Mutating a minibinder against the BANK1 DBB domain

The target is the DBB domain of mouse B-cell scaffold protein with ankyrin repeats (BANK1): VLPGEIPCEKPGEIFILLKDELIGEILEVEFISTNKRLRARPARWNKSVWHMKAADFPAGSVTVNIHCDGIIKATTEIKYCSAAKATESPFRVSDPGKSLCQKSIEELDNVLASIFKREIPYYEFKHL

The starting design is a 74-residue, three-helix minibinder: SSERNRRVMRTLIELIRTIEELIRARKRGGKGNRRRMIRLFRRARRKMRWLARNMSERDREELIILVKLVIDDN

Here is the predicted structure of the unmutated complex.
Amino acid sequence: VLPGEIPCEKPGEIFILLKDELIGEILEVEFISTNKRLRARPARWNKSVWHMKAADFPAGSVTVNIHCDGIIKATTEIKYCSAAKATESPFRVSDPGKSLCQKSIEELDNVLASIFKREIPYYEFKHL
Amino acid sequence: SSERNRRVMRTLIELIRTIEELIRARKRGGKGNRRRMIRLFRRARRKMRWLARNMSERDREELIILVKLVIDDN
């Protein structure tokens, strides 16, 4: 699920990613917390990507069970965070996670460049 | 934080659409098409880099998967 952390007060949309392309036409998703349980049918974006507006939940972890044809295909979690408590800033300059950010950027650049491999020699494309 | 999340999600949707447009442009071909493809690539790359800096490590891993899936679906 992307994002894996969302605000409690005005949750936006989430993407549900399923690598298994054998999923049928209908996907049901169940959100479970200590005090609340909700079922929804996300809309399909493409073969492997689904999206929906996130439901309201209190702060904490929410289990997400993804069902296809009555069978759980995947289970994941979403963290609901209080807007007043943004303790995990992505902009921590001295954080070793900055090095991991650069690795992710390099991977994304490579994946994007793969679109052009046949049209433009990869070596020339990287210099753009 | 709610405003930042909305900006992240808006940027993500824009990225997906930019990648889809880029792939459609590749399929069309033509000489004038190369400059358009480069422009679309630079736009997508800028959005991806902004997203990577504004996401947790977990979300960056999911972003990589999402981009791969969008490319593979087209």
């Amino acid at each position: 699920v992307l994002p894996g952390e969302i605000p409690c007060e005005k949750p936006g949309e989430i993407f549900i990613l399923l690598k298994d392309e054998l999923i049928g036409e209908i996907l049901e998703v169940e959100f479970i917390s200590t005090n609340k349980r909700l079922r929804a049918r996300p809309a399909r974006w493409n073969k492997s990507v689904w999206h929906m507006k996130a439901a309201d939940f209190p702060a904490g972890s929410v289990t997400v069970n993804i069902h296809c044809d009555g069978i759980i295909k995947a289970t994941t979690e979403i963290k609901y965070c209080s807007a007043a408590k943004a303790t995990e800033s992505p902009f921590r300059v001295s954080d070793p996670g900055k090095s991991l950010c650069q690795k992710s950027i390099e991977e994304l650049d490579n994946v994007l460049a793969s679109i052009f491999k046949r049209e433009i020699p990869y070596y020339e494309f990287k210099h753009l | 934080s709610s405003e930042r999340n909305r900006r992240v999600m808006r940027t993500l949707i824009e990225l997906i659409r930019t990648i889809e447009e880029l792939i459609r442009a590749r399929k069309r071909g033509g000489k004038g098409n190369r400059r358009r493809m480069i422009r679309l690539f630079r736009r997508a790359r800028r959005k991806m880099r902004w997203l990577a800096r504004n996401m947790s490590e977990r979300d960056r891993e999911e972003l990589i998967i999402l981009v791969k899936l969008v490319i593979d679906d087209n």

All structures and effects described here come from computational prediction, and none has been measured.

Binder helix 1 runs from target P7 past F15 and W45 to I115 and F116. Helix 2 lies along the target helix bearing I105, L108 and L112. Helix 3 touches that same helix, along with target L2, L17 and the turn around K47. Each step mutates the parent sequence, meaning the best design so far.

Step 1. With R58->T + E62->V, predicted affinity falls sharply. In the parent's helix 3, R58 hydrogen-bonds to the backbone of target V1, and E62 rests against target L2. The mutant cannot be placed reliably on the target. Both replacements are beta-branched and may suit a helix poorly, but their effects are not separated here.

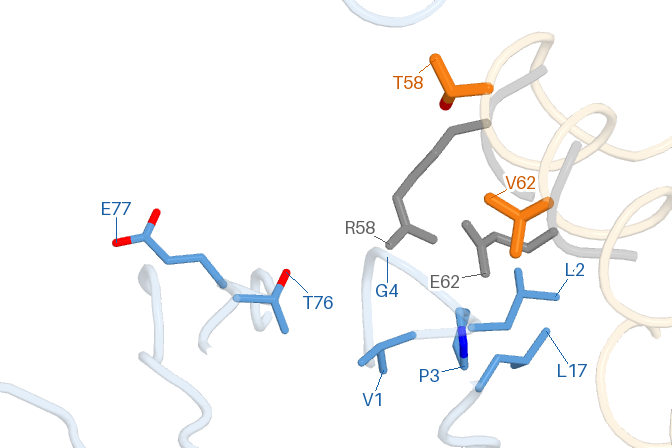
R58->T + E62->V near target V1, L2 and G4, with old side chains in gray, new ones in orange and target residues in blue. Dashes in these pictures mark polar contacts in a single prediction; the discussion ignores those that don't recur across predictions.

Step 2. I71->Y is computed to be strongly unfavorable. The isoleucine in helix 3 sits against target V111 and I115, whereas tyrosine meets S114 and I115. The larger ring probably fits this aliphatic patch less well, and I71 stays.

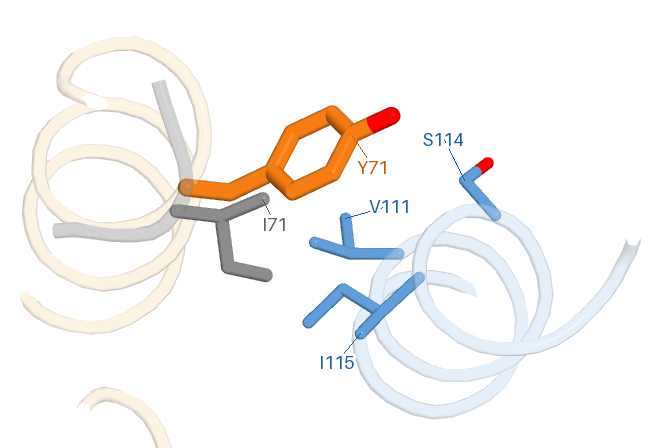
I71->Y beside target V111, S114 and I115.

Step 3. R53->N + R60->Q makes the modelled interaction weaker. Position 53, in helix 2, only grazes the target either way. In helix 3, glutamine gives up R60's contact with target C101 and gains a hydrogen bond to S104. A new hydrogen bond evidently does not guarantee a gain, and the pair is dropped.

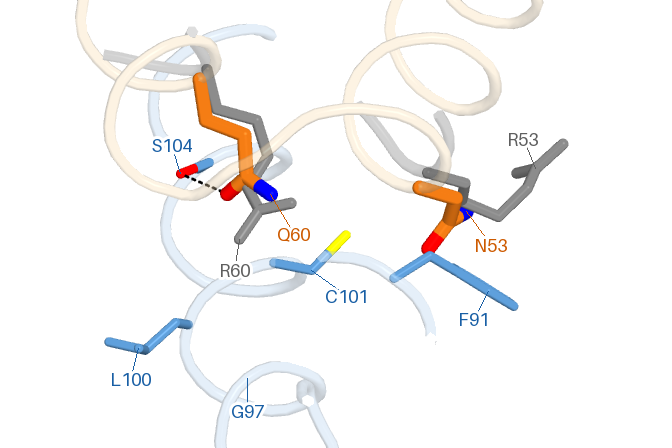
R53->N + R60->Q with target F91, C101 and S104.

Step 4. The S2->W + V67->D variant is expected to be a much weaker binder. Binder S2 touches target P7 and V67 touches target L108 in the parent, but the mutant's placement is uncertain. Burying a charge against leucine is a likely cost, although the bulky tryptophan may contribute.

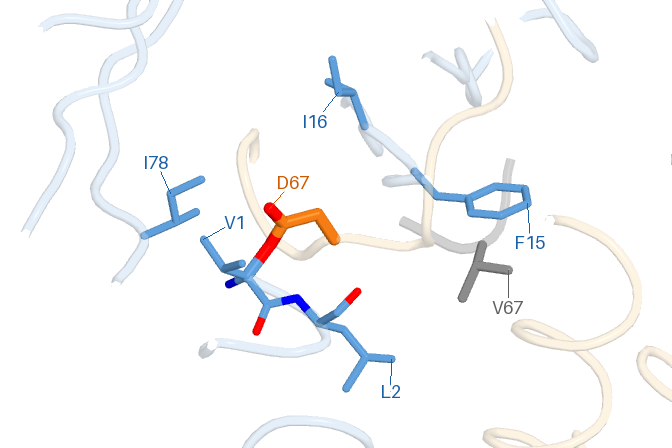
V67->D, with the old binder overlaid on the new pose, near target L2, F15 and I16.

Step 5. With N5->M, predicted affinity rises. Asparagine, early in helix 1, contacts only target P7, while methionine also reaches E5, I6 and C81. A longer, nonpolar side chain seems to fill this site better. M5 joins the parent sequence.

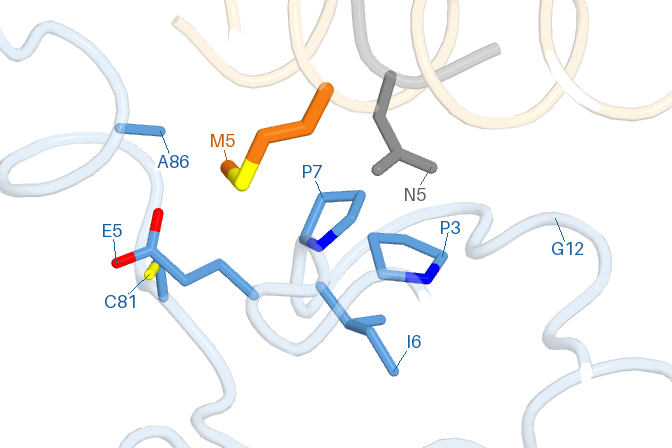
N5->M among target E5, I6, P7 and C81.

Step 6. I65->E leaves predicted affinity about the same. Both side chains lie against target L17 from helix 3, perhaps because glutamate can offer its methylene groups while its charge stays in water. The parent keeps I65.

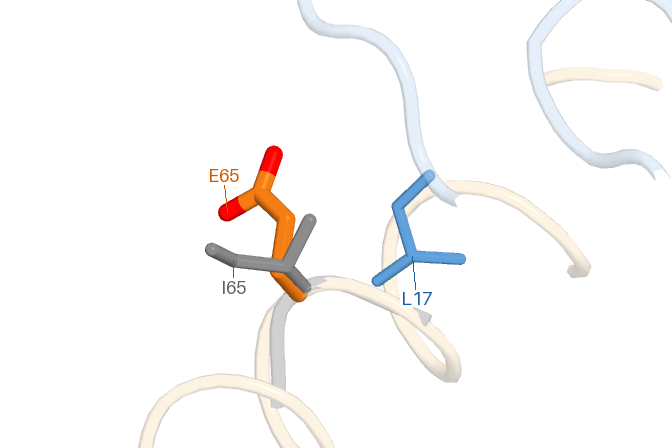
I65->E next to target L17.

Step 7. With E62->A, the modelled interaction gets much weaker. Alanine still touches target L2, and nearby binder R58 shifts its hydrogen bond from target T76 to the E77 backbone. These contacts hardly explain so large an effect, but E62 matters by itself, and its loss may have contributed in step 1.

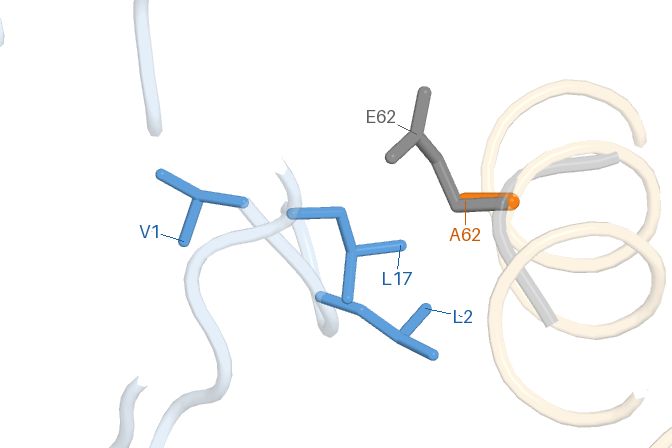
E62->A with target V1, L2 and L17.

Step 8. M37->W + A44->I is computed to be unfavorable. Both sit in helix 2: tryptophan keeps the contact with target F116 and adds I120, and isoleucine touches target L112 as alanine does. Binder M48 loses its contact with L112, so the added bulk may disturb neighboring packing. Neither mutation is kept.

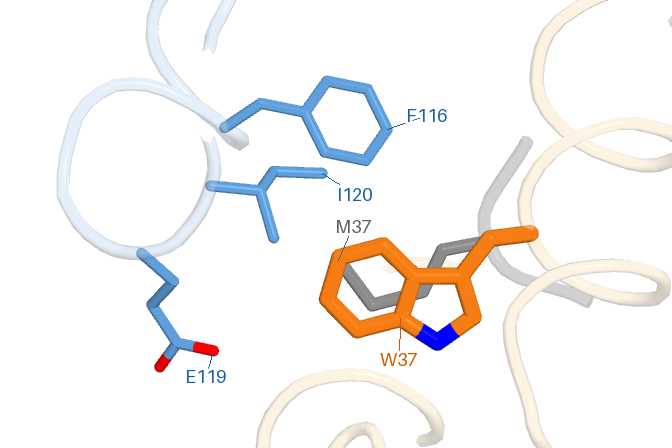
M37->W near target F116, E119 and I120.

Step 9. L63->Y + V70->D brings a steep fall in predicted affinity. In helix 3, L63 fits between target L2 and L108, while V70 only brushes target N46. No dependable arrangement emerges for the mutant. Tyrosine may crowd the leucine's site, or the new charge may be costly.

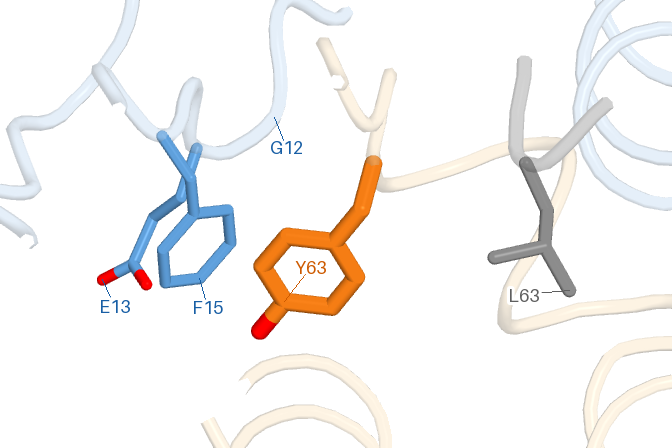
L63->Y, with the old binder overlaid on the new pose, near target G12, E13 and F15.

Step 10. R26->L + R45->V is expected to give a weaker binder. In helix 1, leucine loses R26's hydrogen bond to the target I115 backbone but adds contact with F116. In helix 2, R45 lies against target D109 and L128, whereas valine scarcely reaches the target. That shortening is a plausible cause, though it is not tested alone.

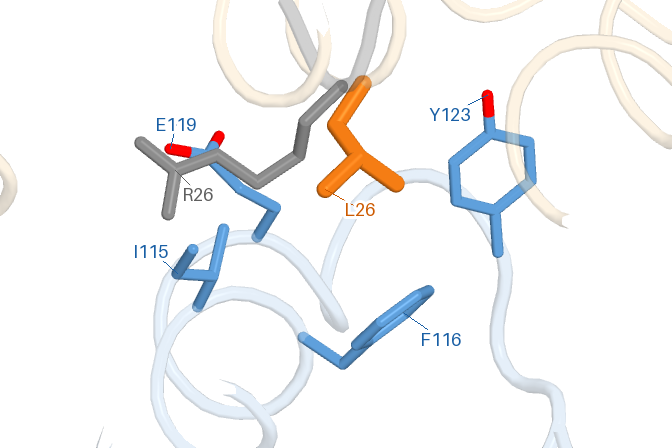
R26->L beside target I115, F116 and E119.

Step 11. R60->N + D73->N is computed to be roughly neutral. In helix 3, N60 keeps target S104 and loses C101. N73 trades hydrogen bonds with the target K47 and S48 backbone for one with N46. Both sites appear to tolerate another polar residue, unless the effects cancel. The parent is unchanged.

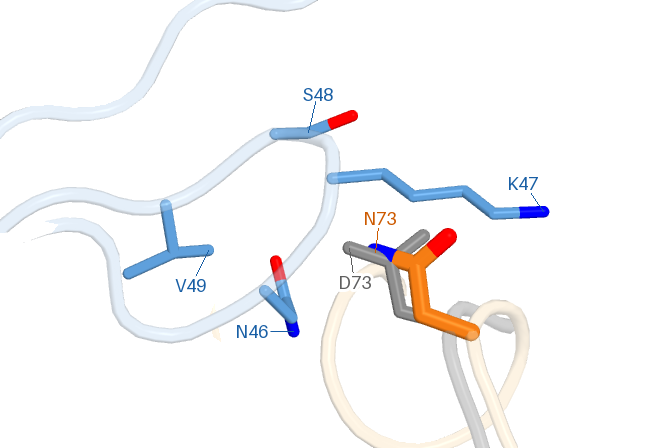
D73->N at target N46, K47 and S48.

Step 12. With R26->Y + M48->S, the modelled interaction gets stronger. Tyrosine leaves arginine's partners, target I115 and E119, for F116. Serine, in helix 2, keeps target L108 but loses L112. Aromatic packing may help, as may reduced bulk at position 48, and neither can take the credit alone. Both are carried forward.

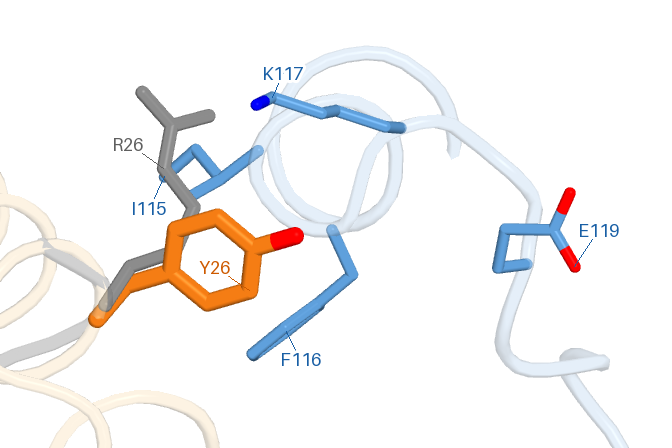
R26->Y with target I115, F116 and E119.

Step 13. M9->Q is computed to be favorable. Methionine in helix 1 lies among target P3, I6, P7, P11 and G12. Glutamine retains P3 and G12 and hydrogen-bonds to the backbone of P11 and E13. Its amide probably satisfies backbone groups that methionine can only cover. Q9 enters the parent sequence.

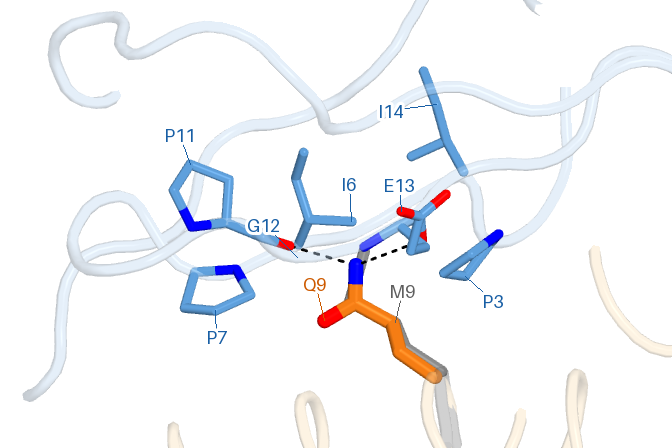
M9->Q among target P3, P11, G12 and E13.

Step 14. After R34->K, predicted affinity is essentially unchanged. The arginine in helix 2 only skims target E124, and lysine makes no lasting contact, as suits a peripheral position. R34 remains.

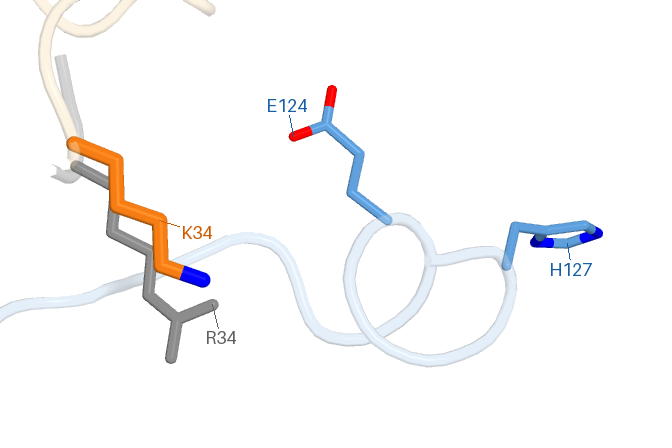
R34->K near target E124 and H127.

Step 15. Y26->V leaves the modelled interaction about as strong as before. In the current parent, Y26 contacts target F116 and I120 and hydrogen-bonds to the E119 and I120 backbone. Valine touches target F116 and K117 without those bonds, so neither they nor the ring appear essential. The parent retains Y26.

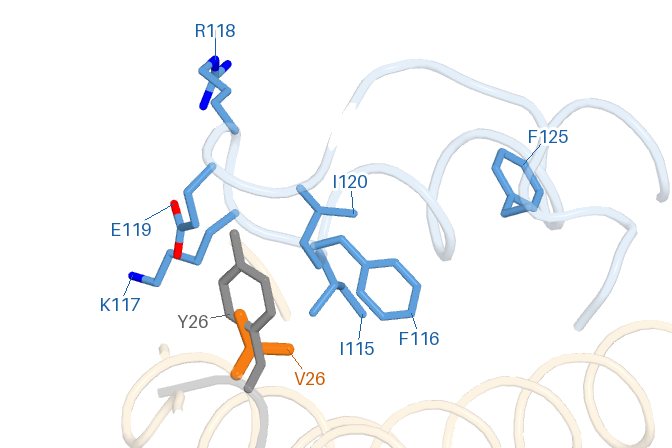
Y26->V with target F116, K117, E119 and I120.

The best design is the one from step 13, carrying N5->M + M9->Q + R26->Y + M48->S, and it is expected to be a much stronger binder than the start: SSERMRRVQRTLIELIRTIEELIRAYKRGGKGNRRRMIRLFRRARRKSRWLARNMSERDREELIILVKLVIDDN

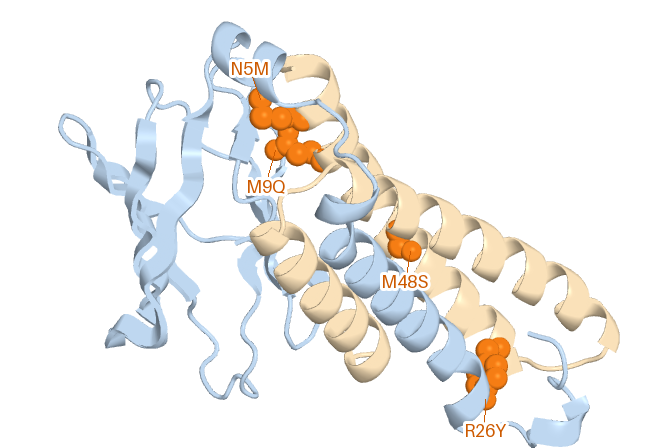
The final complex, with the target in pale blue, the binder in pale orange and side chains that differ from the start as orange spheres.

Against this target, the predictions favor a nonpolar face along target L108, V111, L112, I115 and F116, supplied by binder L22, F41, L63, V67 and I71. Near the target's N-terminus, they favor a long, nonpolar side chain at binder position 5, an amide that reaches the target backbone at 9, and glutamate at 62, each supported by a single mutation. Tyrosine or valine serves at 26 alongside serine at 48, while 34 and 65, and perhaps 60 and 73, allow some variation.

The predictions disfavor tyrosine at binder position 71 and alanine at 62. On the less certain evidence of paired mutations, they also argue against aspartate at 67 or 70, extra bulk at 37, 44 or 63, and shortening R45.